The target is a phage tail assembly chaperone from Rhizobium.

Target sequence: MPEEAEPQGWDGYLWRAWNALKFDRNYPGMGGETPISYTAYARYADDHGIRGEEFEFFLKMMQAIDDEWLSWRAEQRRREEEASKNRRNA

Starting nanobody, numbered sequentially along the chain: QVQLQESGGGLVQAGGSLRLSCAASGRTSSLKAMGWFRQAPGKEREFVAAVYSVKDVIYNADSVKGRFTISRDNAKNTVSLQMNSLKPEDTAVYYCAASNQRSIYARDYSYWGQGTQVTVSS

The two are predicted to dock like this:
Amino acid sequence: MPEEAEPQGWDGYLWRAWNALKFDRNYPGMGGETPISYTAYARYADDHGIRGEEFEFFLKMMQAIDDEWLSWRAEQRRREEEASKNRRNA
Amino acid sequence: QVQLQESGGGLVQAGGSLRLSCAASGRTSSLKAMGWFRQAPGKEREFVAAVYSVKDVIYNADSVKGRFTISRDNAKNTVSLQMNSLKPEDTAVYYCAASNQRSIYARDYSYWGQGTQVTVSS
């Protein structure tokens, strides 16, 4: 499992937020998932009292975590496509 | 279990520059943040900037954005703080700090250097 799927303990609130928001994005008909929306982060932060400089930090960390997840997803799609090609060519 | 060693402080004229460095040694593989706080006389320690172990993302406090640049020296467990356009208000003891969590709050940092004085004269 990738790091973004496993952070626990002292990083818990960033992980909880990401898990709450991870489906607030576009899922593709083609291509890959898009990032979690700014609006989703802003609404979550408002609901949890995350404001000002703490919100800027929250947003920057959450986008970095989501970017790592998107990279992991892109690699998963590449591996599945390669496996599918191998099955068709067998 | 982590030791931090700062260097690079000193006296500088307003508008000038200084570069601080901090080397970490010991069990550094679990660190998720490494950066700088500062403390002026009579004030609490204030976050300045840090590098985080999520793609080496950086974050700077509003008071230093555009003037200070934090960078990480790969493989050496060293962070540096380039301080440009210094103001008398930047006068403080600067502390290197490290944490096993990603935070901007001093209470979340477990490892601290001994501090280096930066004095900016008008």

All structures and binding changes here are computed predictions, not experimental observations.

## Mutant 1

Does the nanobody bind better with Ile58Thr + Arg102His?

Prediction: No, binding is on a par, and the starting design stays. Binder position 58 keeps its hydrogen bond to target Lys60, which uses the backbone. His102 still rests on target Met61 but loses arginine's salt bridges to Glu3 and Asp11, suggesting that those charge pairs are dispensable.

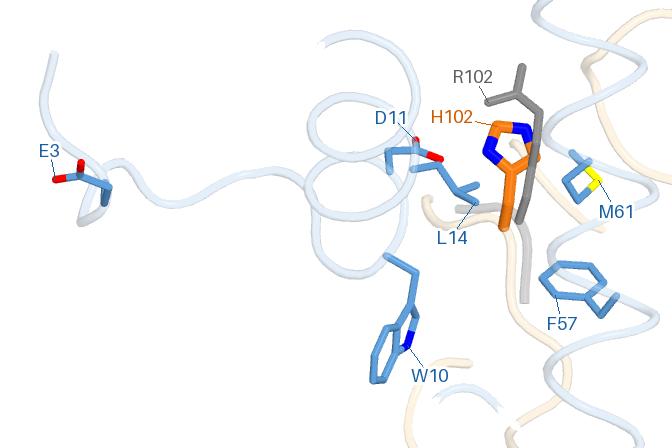
Arg102His near target Glu3, Asp11 and Met61, with the old side chain gray, the new one orange and target residues blue. Here and below, any dashes link polar atoms that lie close in one sampled model; the text follows the consensus of the predictions, so the two can differ.

## Mutant 2

Is it true that Gln101Leu would leave binding unaffected?

Prediction: Yes, essentially unaffected, so the edit is not kept. In the binder's CDR3 loop, Gln101 lies against target Trp10. Leucine only grazes Gly9, Trp10 and Asp11, probably burying too little surface to help.

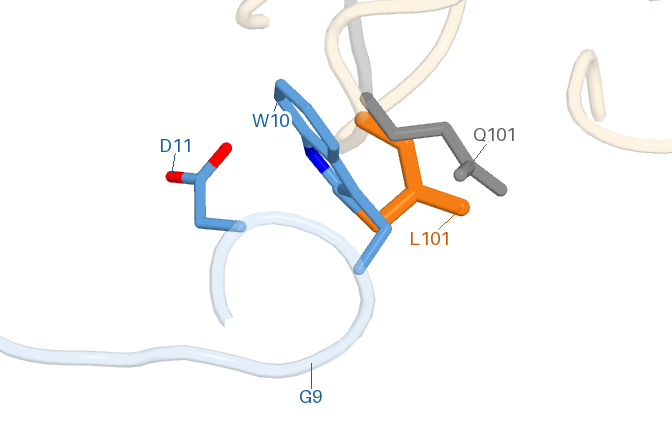
Gln101Leu with target Gly9, Trp10 and Asp11.

## Mutant 3

Would ordering Lys55Glu give you a better binder?

Prediction: No, a far worse one, and it is dropped. Lys55, in the binder's CDR2 loop, forms a salt bridge with target Asp67 and leans on Glu68. The mutant cannot be placed reliably, but glutamate would plausibly be repelled by both acidic residues.

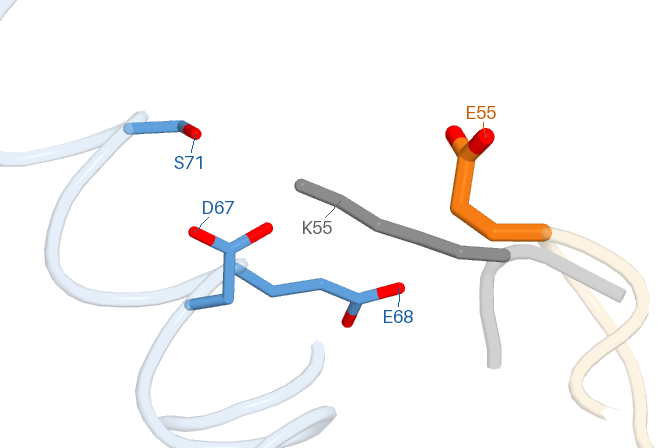
Lys55Glu, laid onto the earlier pose, with target Asp67, Glu68 and Ser71.

## Mutant 4

What do Lys55Asn + Ser103Ile mean for target engagement?

Prediction: Probably much weaker engagement, so neither edit stays. No dependable binding arrangement emerges. Neutral asparagine cannot replace the salt bridge to target Asp67, while isoleucine adds bulk where Ser103 only brushed target Phe57. Either could be responsible.

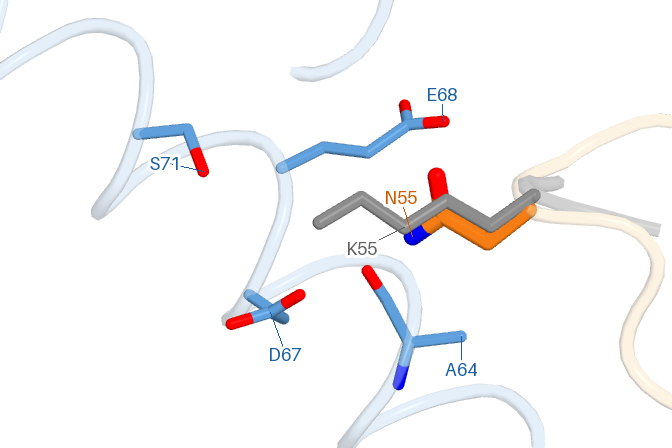
Lys55Asn, laid onto the earlier pose, with target Ala64, Asp67, Glu68 and Ser71.

## Mutant 5

Do Tyr52Trp + Asn100Tyr tend to improve or spoil binding?

Prediction: They tend to spoil it badly, and both are discarded. Binder Tyr52 sits against target Phe57 and Met61, and Asn100 against Trp10. Either larger side chain might crowd the interface, but the mutant's position is too uncertain to tell.

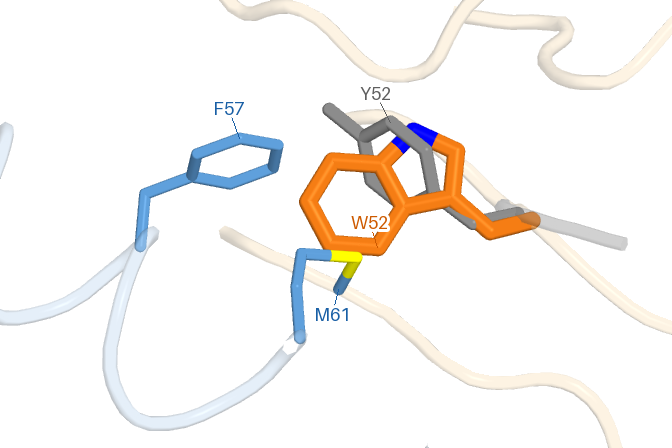
Tyr52Trp, laid onto the earlier pose, with target Phe57 and Met61.

## Mutant 6

Where does Ser53Asn + Arg102Leu land relative to the best design so far?

Prediction: Above it, and both edits are carried forward. Binder position 102 trades its salt bridges and Met61 contact for packing against target Leu14 and Ile65, nonpolar partners that suit leucine. Ser53 grazed target Glu3, whereas Asn53 makes no lasting contact, and binder Gln101 comes away from Trp10. Leucine seems the likelier contributor, though it is not tested alone.

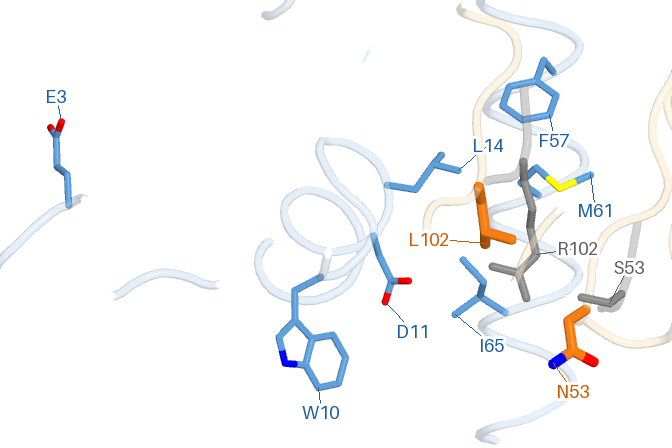
Arg102Leu and Ser53Asn with target residues including Glu3, Asp11, Leu14, Met61 and Ile65.

## Mutant 7

Has binding improved with Asn53Ser + Leu102Tyr + Ala106Val?

Prediction: No, it is on a par, and the previous design stands. Tyr102 keeps the contact with target Leu14 and exchanges Ile65 for Trp10 and Met61, so this patch seems to accept a ring too. Binder positions 53 and 106 make no persistent contact before or after.

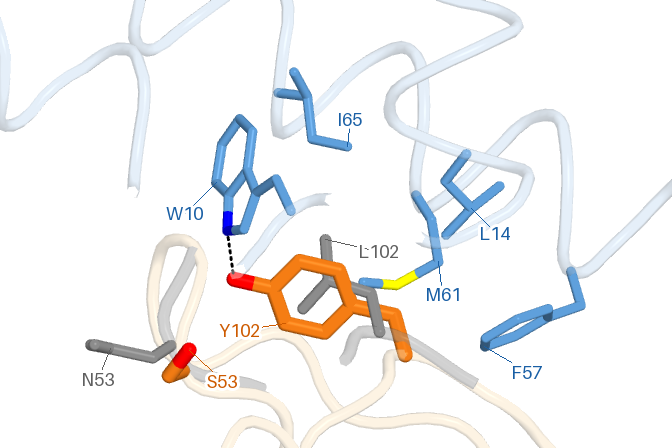
Leu102Tyr and Asn53Ser with target Trp10, Leu14, Phe57, Met61 and Ile65.

## Mutant 8

Would Tyr105Arg leave binding as it is?

Prediction: Yes, essentially, and tyrosine stays. Binder Tyr105 touches and hydrogen-bonds to target Glu54. Arginine forms a salt bridge there instead and lies against target Tyr13, apparently an even trade.

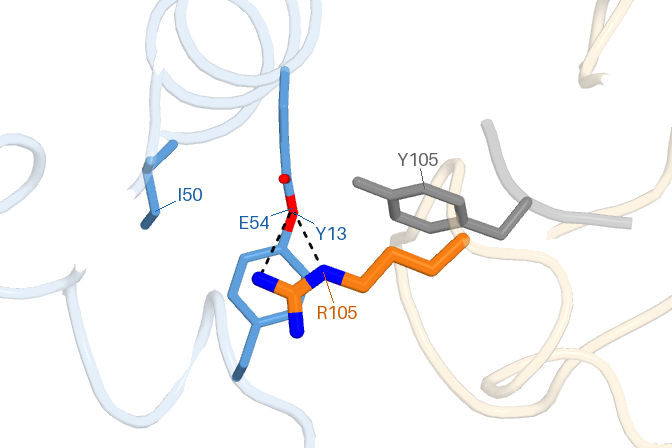
Tyr105Arg with target Tyr13, Ile50 and Glu54.

## Mutant 9

Would Val54Trp + Val57Phe + Tyr59Phe make a better binder?

Prediction: No, a worse one, so the set is dropped. Binder Trp54 gains target Met61 but loses Ile65, and the new ring at binder position 57 reaches the target's own Phe57. Binder Phe59 loses a hydrogen bond to the backbone of target Glu53 and shifts toward Glu56.

Elsewhere, binder Lys55 switches its salt bridge from Asp67 to Glu68, Tyr52 loses Met61, and Leu102 loses Leu14. Two bulky rings replacing valines may be displacing their neighbors.

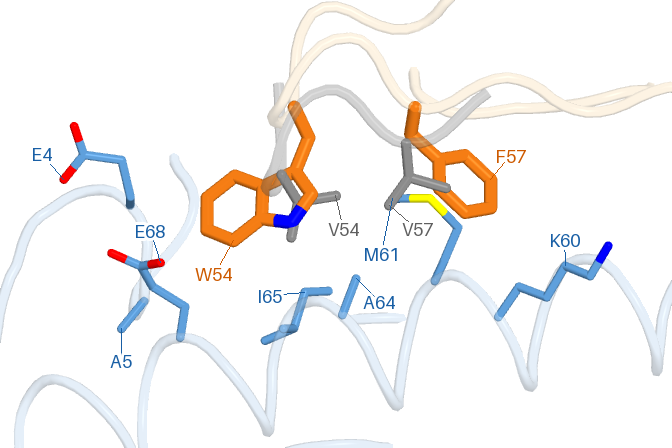
Val54Trp and Val57Phe with target residues including Lys60, Met61, Ala64, Ile65 and Glu68.

## Mutant 10

How do Lys55Arg + Asn100Arg + Ile104Phe affect target engagement?

Prediction: Engagement is probably stronger, and all three join the best design so far. Arg55 preserves the contacts with target Asp67 and Glu68 and adds Ala64. Phe104 extends isoleucine's contact with target Phe57 to Glu53 and Glu54, as its broader ring allows. Arg100 just brushes target Gln8, where asparagine no longer had a steady partner.

Binder Val57 also regains target Ala64, and binder Asp62 moves away from the like-charged Glu53. No single edit can take the credit.

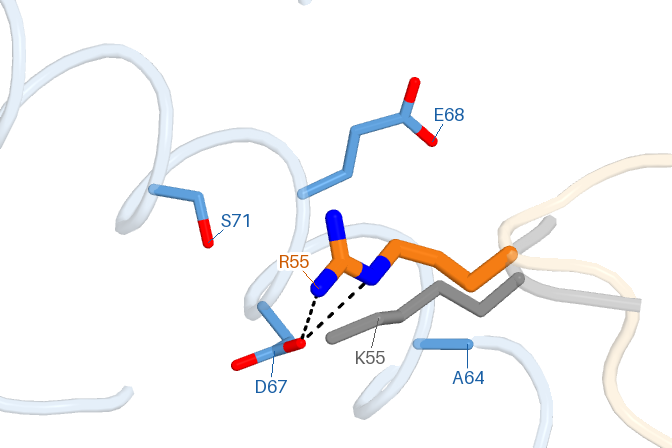
Lys55Arg with target Ala64, Asp67, Glu68 and Ser71.

## Mutant 11

Does Arg55Leu tend to help or harm binding?

Prediction: It tends to harm it severely, so arginine stays. Leucine touches target Asp67 and Glu68 but loses the salt bridge and the Ala64 contact. Nonpolar packing appears a poor substitute for positive charge on this acidic stretch of helix.

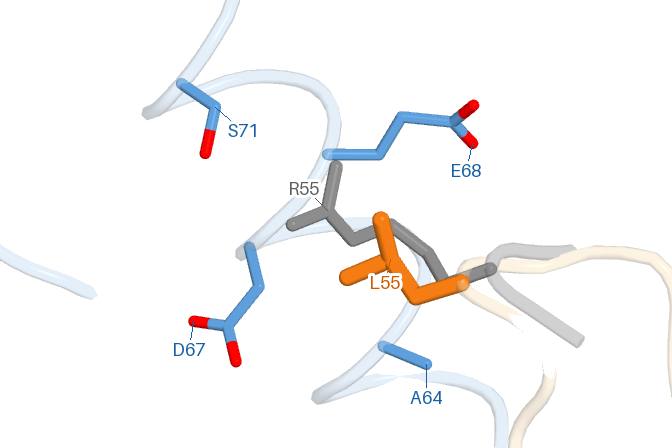
Arg55Leu with target Ala64, Asp67, Glu68 and Ser71.

## Mutant 12

Where does Tyr59Phe alone land against the best design so far?

Prediction: Above it, and the edit is kept. Removing the hydroxyl costs a hydrogen bond to the backbone of target Glu53, but the ring now rests on Glu53 as well as Glu56 and Phe57. Binder Asp62 gains a backbone hydrogen bond with Glu53, although their negative charges draw close again.

A snugger fit may outweigh these costs. This also points to the valine replacements as the problem in mutant 9, though the background differs.

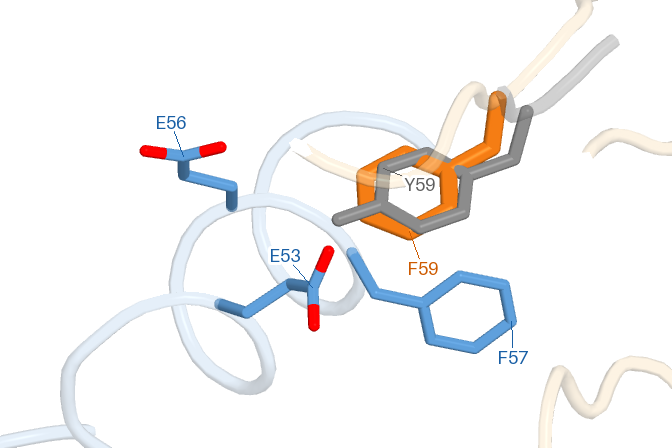
Tyr59Phe with target Glu53, Glu56 and Phe57.

## Mutant 13

Does Ile58Thr by itself improve binding?

Prediction: No, binding is on a par, and isoleucine remains. Either residue at binder position 58 now only skims target Lys60, so the side chain probably matters little.

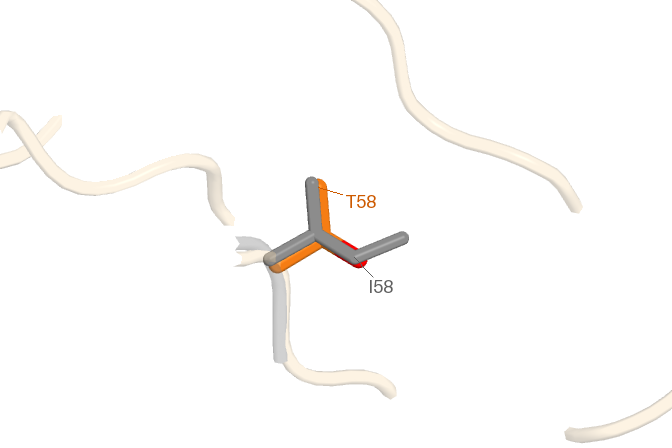
Ile58Thr, with no target residue close enough to be drawn.

## Mutant 14

Is it true that Arg55Thr would leave binding unaffected?

Prediction: No, binding would drop sharply, and the edit is rejected. Threonine touches target Glu68 and makes a backbone hydrogen bond with it. However, it gives up arginine's Asp67 salt bridge, Ala64 contact and hydrogen bond to Ser71. It is probably too short, as well as uncharged.

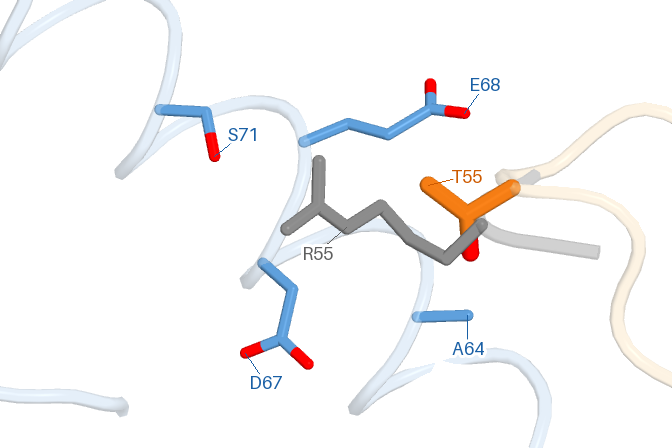
Arg55Thr with target Ala64, Asp67, Glu68 and Ser71.

## Mutant 15

Would ordering Tyr52Trp on its own give you a better binder?

Prediction: No, a far worse one, so tyrosine stays. As in mutant 5, no credible complex emerges, and here tryptophan is the only change. Its double ring may not fit where binder Tyr52 meets target Phe57 and Met61.

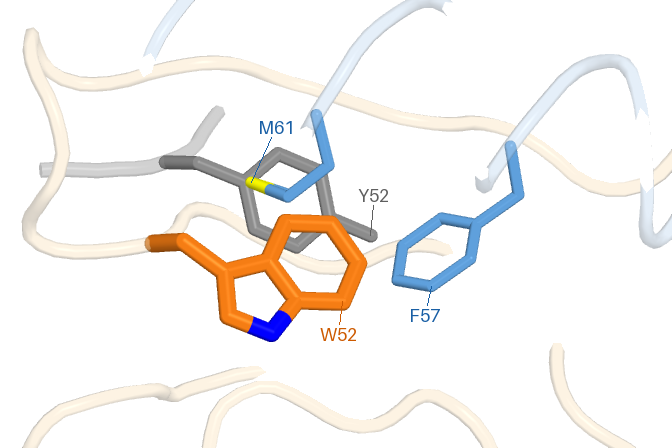
Tyr52Trp, laid onto the earlier pose, with target Phe57 and Met61.

## Mutant 16

What follows for target engagement from Gln101Leu + Tyr105Arg?

Prediction: Probably no change, and neither edit is kept. Binder Gln101 skims target Gly9 and Asp11, and leucine adds only a glancing contact with Trp10. Arg105 loses tyrosine's hydrogen bond and scarcely reaches target Glu54. Both positions again look tolerant.

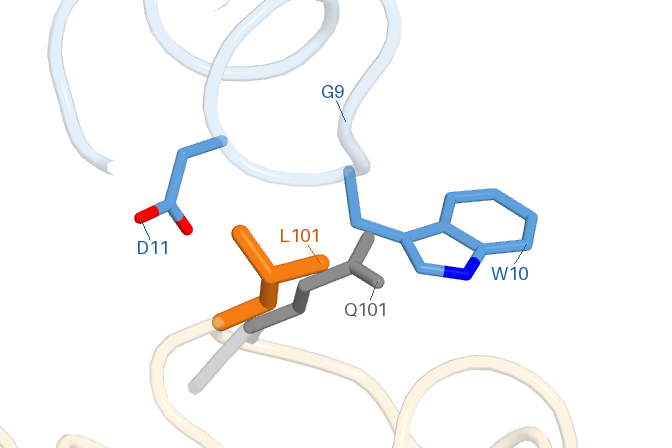
Gln101Leu with target Gly9, Trp10 and Asp11.

## What this target wants

The best design overall is mutant 12, carrying Ser53Asn + Lys55Arg + Tyr59Phe + Asn100Arg + Arg102Leu + Ile104Phe. It is predicted to bind far better than the start, with moderate confidence in its modelled interface.

Final sequence: QVQLQESGGGLVQAGGSLRLSCAASGRTSSLKAMGWFRQAPGKEREFVAAVYNVRDVIFNADSVKGRFTISRDNAKNTVSLQMNSLKPEDTAVYYCAASRQLSFYARDYSYWGQGTQVTVSS

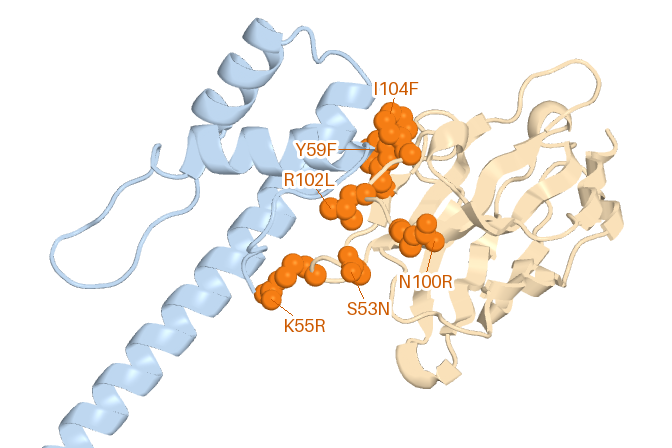
The final complex, with the target pale blue, the binder pale orange and side chains that differ from the start as orange spheres.

The predictions favor a long, positive side chain, lysine or arginine, at binder position 55 to pair with target Asp67. They favor tyrosine at 52 and phenylalanine at 59 around target Phe57, and compact valines at 54 and 57 against the helix bearing Met61, Ala64 and Ile65. Phenylalanine at 104 and leucine or tyrosine at 102, facing target Leu14, also appear suitable, though they were tested only alongside other edits.

Binder positions 58, 101 and 105 tolerate the replacements tried without predicted gain. The models argue against an acidic or neutral residue at 55, tryptophan at 52, and enlarging both valines together.